# Mutating an antibody Fv against a DUF1492 domain

The target is a DUF1492 domain-containing protein from Lachnoanaerobaculum.

Target sequence (residues unprefixed): MNSAKAELMEVRRLCLKIYQLTREKEALLGITKKTSSNERVQTSAGNGGIEAVVVERERIQKNIDKTVSLYMNKRQQIIDRIHRTDKEAYIQVLYKRYIEGKKYEEMKREMHYEVSYLKKLHGKALNAYTNVMDKE

Starting Fv (heavy chain H: and light chain L:, each numbered sequentially): VH: QVQLVQSGSELKKPGASVKVSCKASGYTSTNDYIHWVRQAPGQGLEWMGWIYIETDYPTYADDFKGRFVFSLDTSVSTAYLQISSLKAEDTAVYYCARGKNQAFLLAYWGQGTLVTVSS VL: DIVMTQSPLSLPVTPGEPASISCKSSQSLGQPYIPLQYLAWYLQKPGQSPQLLIYWASRRASGVPDRFSGSGSGTDFTLKISRVEAEDVGVYYCKQFLYLPAFGQGTKLEIK

The two are predicted to dock like this:
């Protein structure tokens, strides 16, 4: 994998991690709400189950906050490097592809270029991005 | 804990240059940005751009490409804004600002430096 | 470039009454799969530097009183003050941080 593409994809990986953690936290909220609504007297399992769910939700929230910070720091680096490619066409294609997460067909409609040209432009933009990374 | 202390006000004539300083104190990371923001008298805030501390590489908003130069002296933890060929419309308060835990969230601001350009 | 448009530009209020400020962006400040909006609010009190009030559209910064609240998504955002106090006077700015930052024009809140 091209090292520039690997870096640009890292922000998308962090984005998906935030999404997954958020879904896990929401699933635990459903458990807490369900237990609260349908509570029965528990003789052996004890009330520690509800307290453990609350603690686990807090642990997940801390992981979300940490991952959001990593995501924003990486994203700022990527935006900075995209602008240092210093050609409007490169900046636009890298933004749409990696920051906005758009597919080539969406980019065709918005940029008014054929997909084959967008693929060539994308390759040139990745080379420019690589040169920015190498100069660091 | 981060503090940004800027240099004092400046009175300049058109055509001159000015260099505003912004000294950071407290814990400072090189994986961070110093932002510059302009506010003309009676006007709103304008983001001018940023400089990445680790690489000393500036990025400028379109309206500020040209006469405005950001630089750093990391040996004294100081960022600089230099404005050349001063014009009357450059009269403004210039702020430096920095994030905290999340980039772009400008949590720490300098006190501002008034630059006055008049004949 | 994302254009940020605030309304009203001037907002006179009576102390103890609520205030509401609108901010509209020229494009969505949300992203797919991220449950966050790339919008912040700042207050600049008279003679002072700006201070961060709200980030991620609805999160209060440290030390900001509960009477301040932010809401909205996509292109439409609102800052509300439930009971205006004298120390709340100043100019309120929204700012997008989705790409290179941009501020709104500001809303001057004044006591009647």

Every structure and binding outcome here is predicted, and none is measured.

## 1. H:Phe104Asn and L:Ile34Phe

Compared with the starting Fv, our first reference, the candidate carrying H:Phe104Asn and L:Ile34Phe shows a predicted gain in affinity. H:Asn104, in CDR-H3, gives up packing on Ile79 but keeps Gln76 and hydrogen-bonds to it through the backbone. L:Phe34, in CDR-L1, meets Cys15, Ile18 and Tyr71 as isoleucine did, perhaps filling this hydrophobic patch better. Either could be responsible, and both enter the reference.

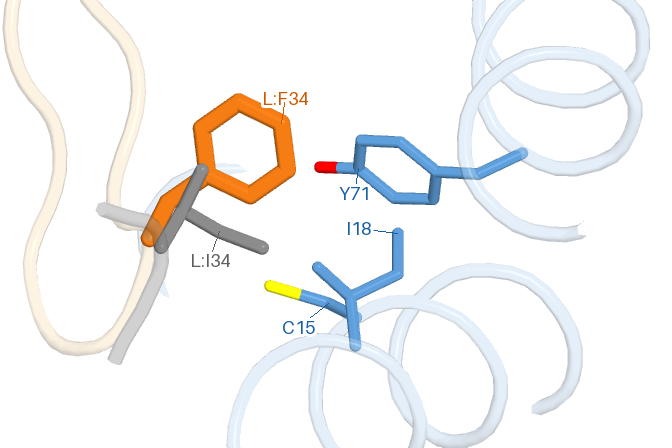
L:Ile34Phe beside Cys15, Ile18 and Tyr71, with the old side chain gray, the new one orange and target residues blue. These views use one predicted model apiece and draw its polar contacts as dashes; the description keeps to bonds found in a majority of the models.

## 2. L:Arg59Leu and L:Leu98Trp

With L:Arg59Leu and L:Leu98Trp, predicted affinity stays about level with the reference. L:Leu59, in CDR-L2, loses the salt bridge to Asp65. L:Trp98, in CDR-L3, keeps the backbone hydrogen bond to Arg75, bonds to Tyr95 and packs against Ile99 and Glu100. Gains and losses may cancel, and the reference stands.

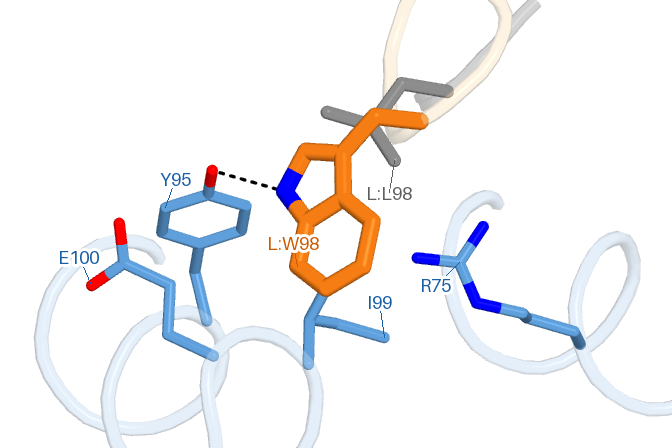
L:Leu98Trp with Arg75, Tyr95, Ile99 and Glu100.

## 3. L:Pro35Ala and L:Leu36Lys

L:Pro35Ala and L:Leu36Lys are predicted to make the binder far less potent than the reference. In CDR-L1, proline rests on Ile18 and Thr22, and leucine on Val68. Neither replacement holds a lasting contact. Alanine is smaller and lacks proline's backbone restraint, while charged lysine is a poor partner for valine. The pair is dropped.

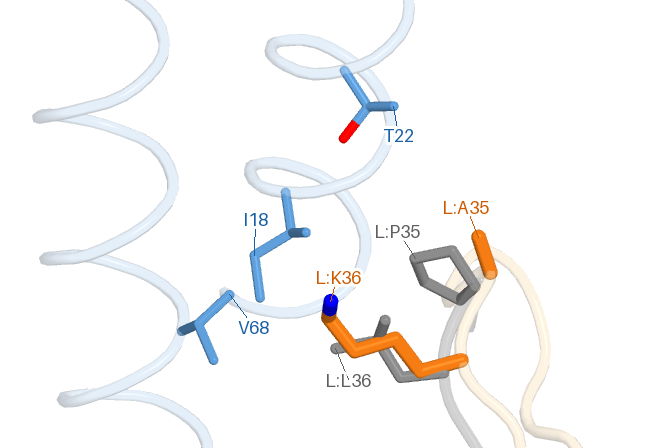
L:Pro35Ala and L:Leu36Lys with Ile18, Thr22 and Val68.

## 4. L:Tyr33Arg and L:Pro35Tyr

Against the reference, the binder carrying L:Tyr33Arg and L:Pro35Tyr shows a large loss of predicted affinity. L:Arg33 abandons Tyr19 and sits near Arg12, where like charges probably repel. L:Tyr35 takes over the packing on Tyr19 but leaves Ile18 and Thr22. Neither mutation is kept.

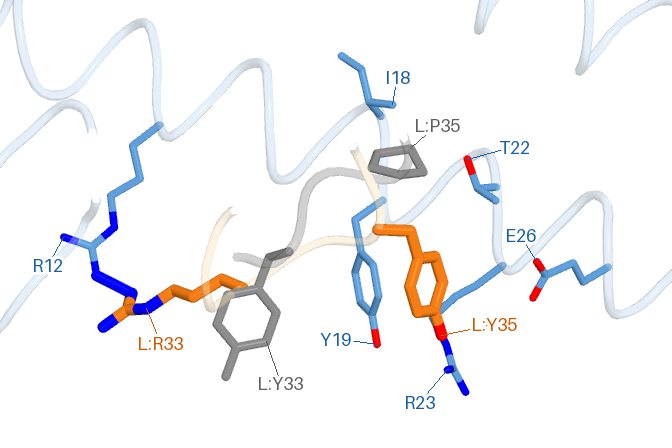
L:Tyr33Arg and L:Pro35Tyr near Arg12, Ile18, Tyr19 and Thr22.

## 5. H:Ala103Glu and L:Tyr38Phe

After H:Ala103Glu and L:Tyr38Phe, computed affinity is roughly retained. H:Ala103 only grazes Asn73 and Gln76, and glutamate likewise only brushes Ser69 and Met72. L:Phe38 preserves the packing on Met72 and Arg75 and adds Tyr71, suggesting that the hydroxyl is dispensable. The reference is unchanged.

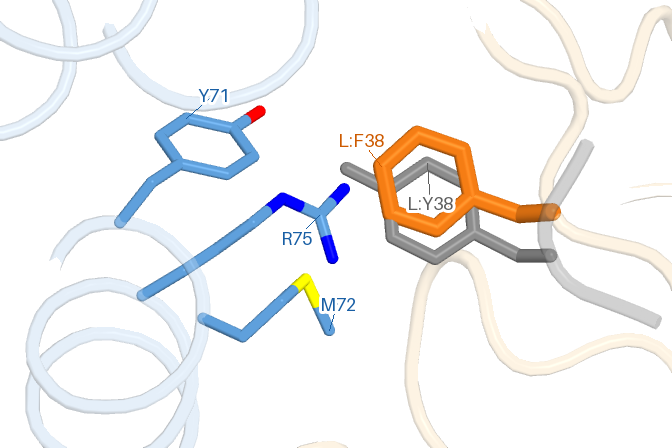
L:Tyr38Phe with Tyr71, Met72 and Arg75.

## 6. H:Thr55Asn and L:Phe34Tyr

H:Thr55Asn and L:Phe34Tyr are expected to leave the binder less potent than the reference. H:Asn55, in CDR-H2, loosens the contact with Glu136. L:Tyr34 trades Cys15 for Met72, and neighboring L:Pro35 comes off Ile18 and Thr22. The added hydroxyl may shift the loop, though either mutation could carry the cost. Both are discarded.

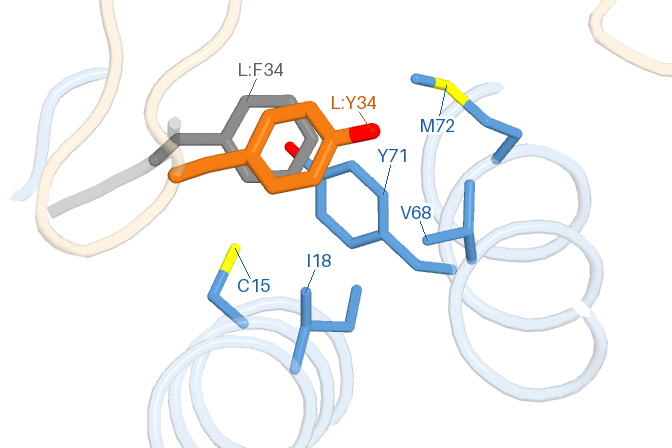
L:Phe34Tyr among Cys15, Ile18, Tyr71 and Met72.

## 7. L:Pro35His and L:Arg59Ile

Relative to the reference, the candidate with L:Pro35His and L:Arg59Ile shows a steep drop in modelled affinity. L:His35 hydrogen-bonds to Thr22 but releases Ile18, and L:Ile59 forfeits the Asp65 salt bridge. Candidate 2 lost that bridge with little net effect, so suspicion falls on removing the proline. The reference stays.

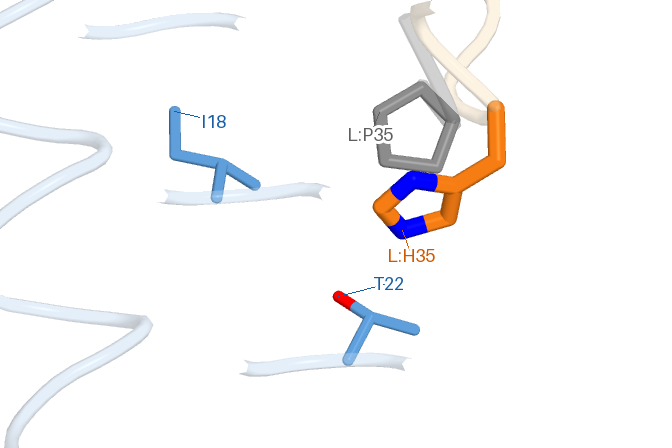
L:Pro35His with Ile18 and Thr22.

## 8. L:Tyr33Trp and L:Leu98Ile

With L:Tyr33Trp and L:Leu98Ile, predicted affinity remains close to that of the reference. The larger ring of L:Trp33 moves from Tyr19 to Gly101. L:Ile98 keeps the hydrogen bond to Arg75, which uses the backbone and so needs no particular side chain. Neither mutation is adopted.

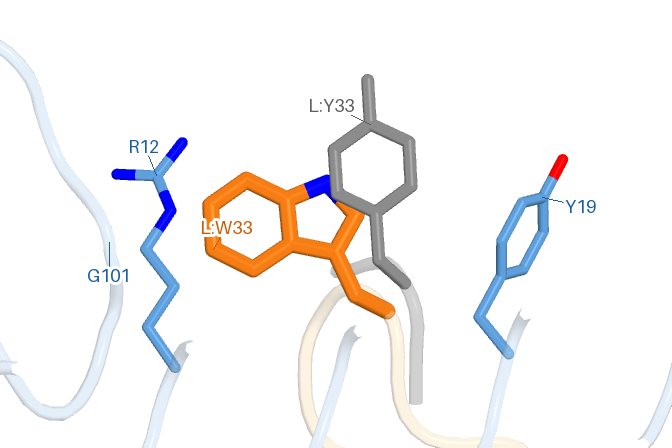
L:Tyr33Trp with Arg12, Tyr19 and Gly101.

## 9. H:Gln102Tyr and L:Leu98Lys

H:Gln102Tyr and L:Leu98Lys are predicted to make the binder far more potent than the reference. In CDR-H3, glutamine packs only on Met72, whereas tyrosine also covers Val68, plausibly burying more nonpolar surface. L:Lys98 simply keeps the backbone bond to Arg75, so its contacts reveal no advantage, although a contribution cannot be excluded. This candidate becomes the reference.

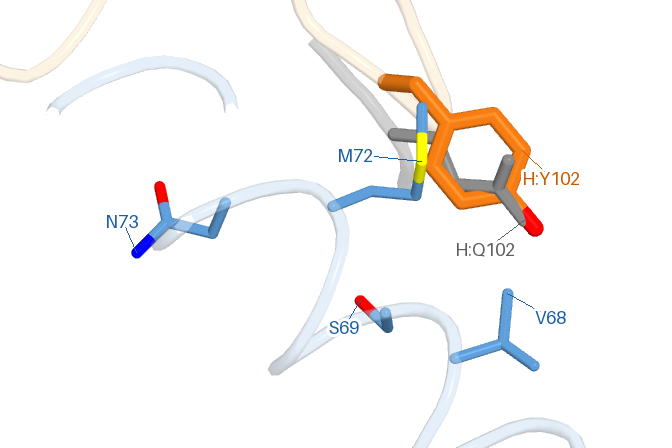
H:Gln102Tyr with Val68, Ser69, Met72 and Asn73.

## 10. H:Tyr102His and L:Tyr33Val

Compared with the new reference, the binder carrying H:Tyr102His and L:Tyr33Val shows a predicted loss of affinity. H:His102 keeps Val68 and Met72 and adds Ser69, while L:Val33 keeps Tyr19 and adds Cys15. These contacts do not explain the decline. Smaller side chains may bury less surface, and H:Trp50 also loses its Ile79 packing and Asp80 hydrogen bond. Both tyrosines stay.

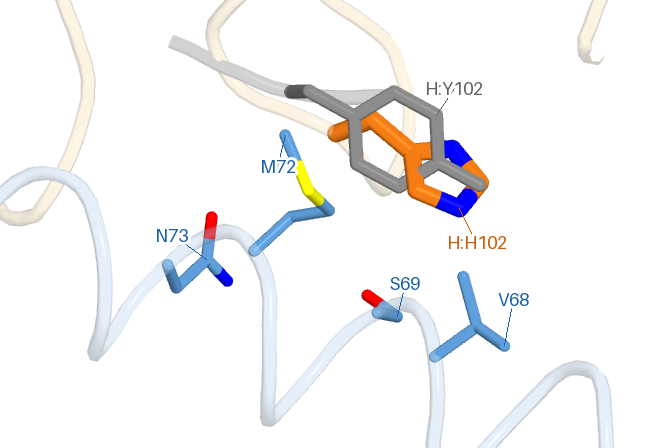
H:Tyr102His with Val68, Ser69, Met72 and Asn73.

## 11. H:Trp50Lys and H:Tyr57Trp

After H:Trp50Lys and H:Tyr57Trp, both in CDR-H2, computed affinity falls below the reference. H:Trp50 packs across Gln76, Ile79 and Asp80 and hydrogen-bonds to Asp80. Lysine offers only a salt bridge to Asp80, which probably cannot repay that lost packing. H:Trp57 lies against Arg84 as tyrosine did. The pair is set aside.

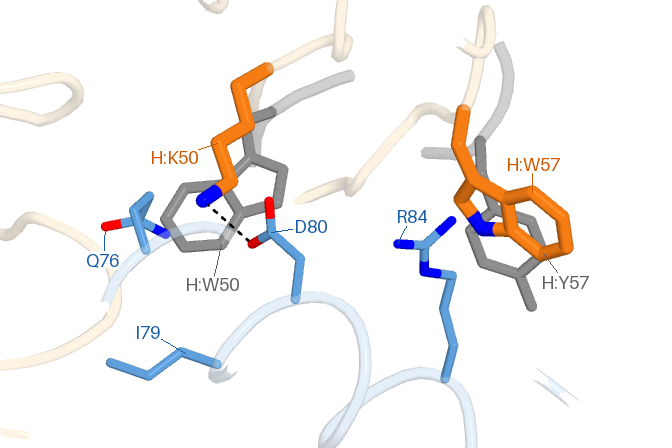
H:Trp50Lys and H:Tyr57Trp with Gln76, Ile79, Asp80 and Arg84.

## 12. H:Ala103Ser and L:Phe97Asp

H:Ala103Ser and L:Phe97Asp are expected to leave the binder much less potent than the reference. H:Ser103 packs on Gln76 just as alanine does. L:Asp97, in CDR-L3, gains a backbone hydrogen bond to Arg75 but loses Met72. Swapping an aromatic ring for a carboxylate beside methionine is the likelier cause. Neither is carried forward.

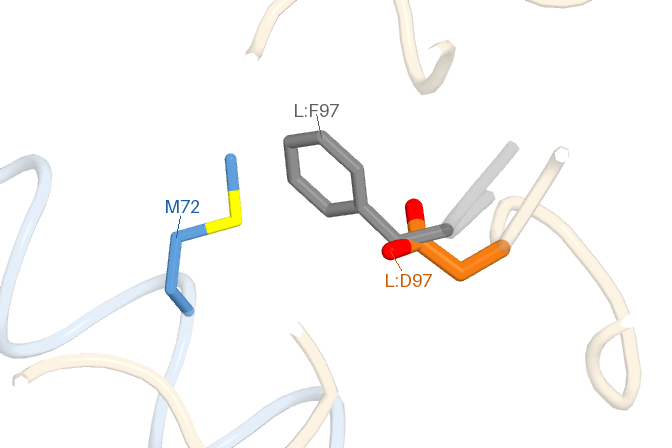
L:Phe97Asp with Met72.

## 13. H:Asn104Asp and L:Tyr38Leu

Against the reference, the candidate with H:Asn104Asp and L:Tyr38Leu shows lower predicted affinity. H:Asn104 now only skims the target, while aspartate forms a salt bridge with Arg75. L:Leu38 still touches Arg75 but loses the Met72 packing and the hydrogen bonds that tyrosine now makes to Tyr71 and Arg75. The missing ring, or the cost of stripping water from aspartate, may outweigh the bridge. The reference holds.

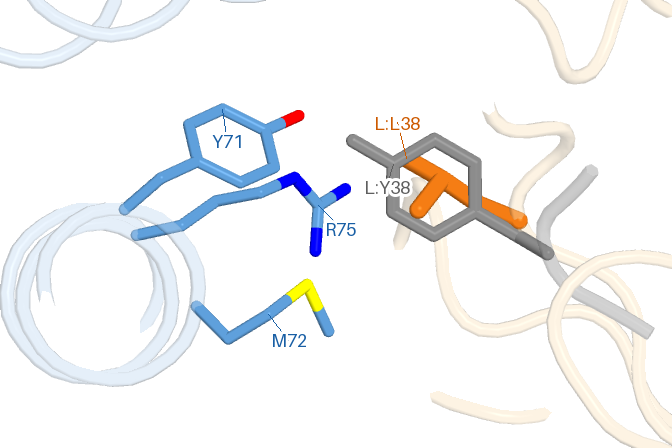
L:Tyr38Leu with Tyr71, Met72 and Arg75.

## 14. H:Asn104Phe and L:Lys98Leu

With H:Asn104Phe and L:Lys98Leu, which restore the starting residues, predicted affinity diminishes relative to the reference. H:Phe104 regains packing on Gln76 and Ile79, though H:Trp50 loses Gln76, and L:Leu98 keeps the backbone bond to Arg75. The contacts give no clear explanation, but at least one of H:Asn104 and L:Lys98 appears useful. Both remain.

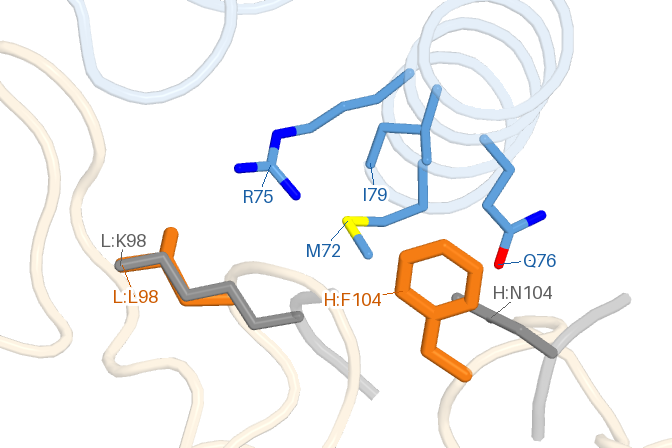
H:Asn104Phe and L:Lys98Leu with Met72, Arg75, Gln76 and Ile79.

## 15. H:Tyr52Asn and L:Tyr38Phe

H:Tyr52Asn and L:Tyr38Phe are predicted to make the binder more potent than the reference. In CDR-H2, H:Tyr52 hardly reaches Gln77 and Asp80, whereas the compact asparagine hydrogen-bonds to Asp80, and H:Tyr33 now does too. L:Phe38 sheds tyrosine's hydrogen bonds but still packs on Met72 and Arg75. The bonding around Asp80 is a plausible source of the gain, though neither mutation is tested alone. Both join the reference.

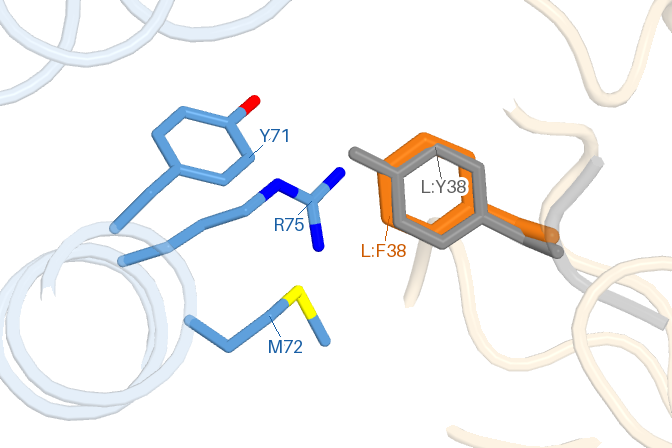
L:Tyr38Phe with Tyr71, Met72 and Arg75.

## 16. H:Tyr57Thr and L:Arg59Thr

Relative to this reference, the binder carrying H:Tyr57Thr and L:Arg59Thr shows little change in modelled affinity. H:Thr57 still packs on Arg84, so a ring seems unnecessary there. L:Arg59 is by now only marginally in contact with Asp65, leaving little for threonine to lose. The reference is retained.

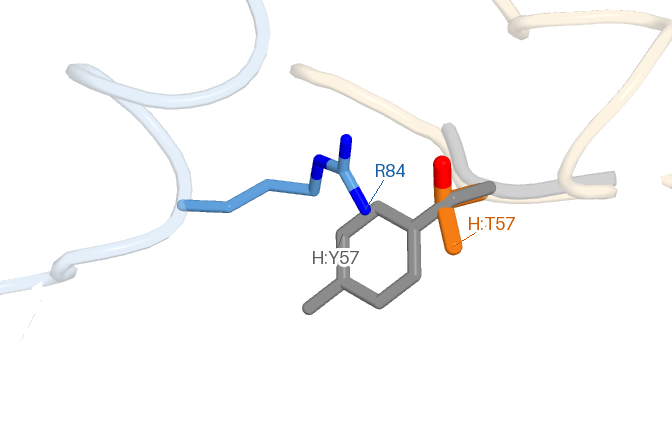
H:Tyr57Thr with Arg84.

## 17. H:Tyr33His and L:Phe34Val

After H:Tyr33His and L:Phe34Val, predicted affinity is about the same as the reference. H:His33, in CDR-H1, preserves tyrosine's contacts with Gln76 and Asp80 and adds a hydrogen bond to Gln76. The smaller L:Val34 keeps Cys15 and Tyr71 but no longer reaches Ile18. These effects may offset each other, and neither mutation is taken up.

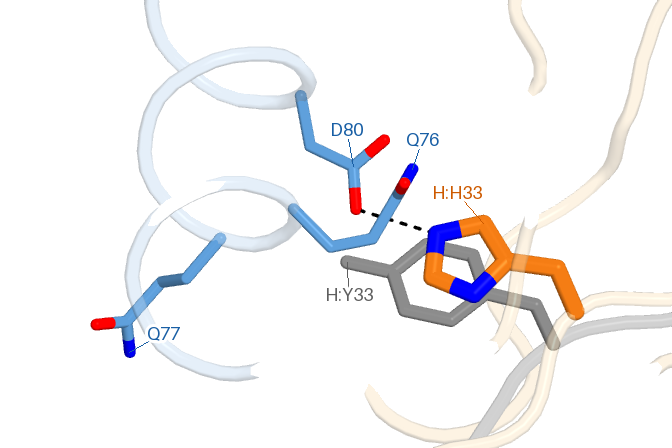
H:Tyr33His with Gln76, Gln77 and Asp80.

## What the predictions favor for this target

Candidate 15 is the best design, with a confidently modelled interface and far higher predicted affinity than the starting Fv. It carries H:Tyr52Asn, H:Gln102Tyr, H:Phe104Asn, L:Ile34Phe, L:Tyr38Phe and L:Leu98Lys.

Final Fv: VH: QVQLVQSGSELKKPGASVKVSCKASGYTSTNDYIHWVRQAPGQGLEWMGWINIETDYPTYADDFKGRFVFSLDTSVSTAYLQISSLKAEDTAVYYCARGKNYANLLAYWGQGTLVTVSS VL: DIVMTQSPLSLPVTPGEPASISCKSSQSLGQPYFPLQFLAWYLQKPGQSPQLLIYWASRRASGVPDRFSGSGSGTDFTLKISRVEAEDVGVYYCKQFKYLPAFGQGTKLEIK

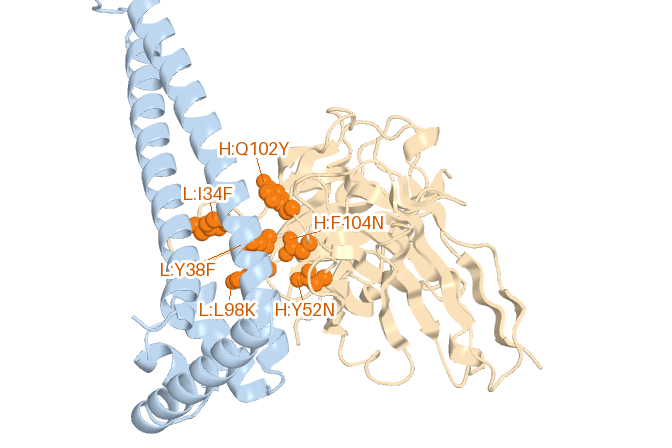
The final complex, with the target pale blue, the binder pale orange and side chains that differ from the start as orange spheres.

Because mutations come in pairs, preferences at single positions are inferences. The predictions favor aromatic and nonpolar cover over the helical surface at Val68 and Met72, supplied by H:Tyr102, L:Leu36, L:Phe38, L:Trp56 and L:Phe97. On the patch formed by Cys15, Ile18, Thr22 and Tyr71, they favor a hydrophobic residue at L:34 followed by L:Pro35.

Around Asp80, they favor neutral hydrogen-bond donors: H:Tyr33, H:Trp50, H:Asn52 and H:Thr59, with the tryptophan also covering Gln76 and Ile79. Arg75 is held by the backbone of L:98, where lysine is the residue carried forward, and a small neutral amide appears to suit H:104. Positions H:57, H:103 and L:59 seem more tolerant.

The predictions argue against replacing L:Pro35, placing positive charge near Arg12, and exchanging a packed hydrophobic side chain for a charged one. Even a new salt bridge to Asp80 or Arg75 accompanies lower predicted affinity when aromatic packing is lost alongside it.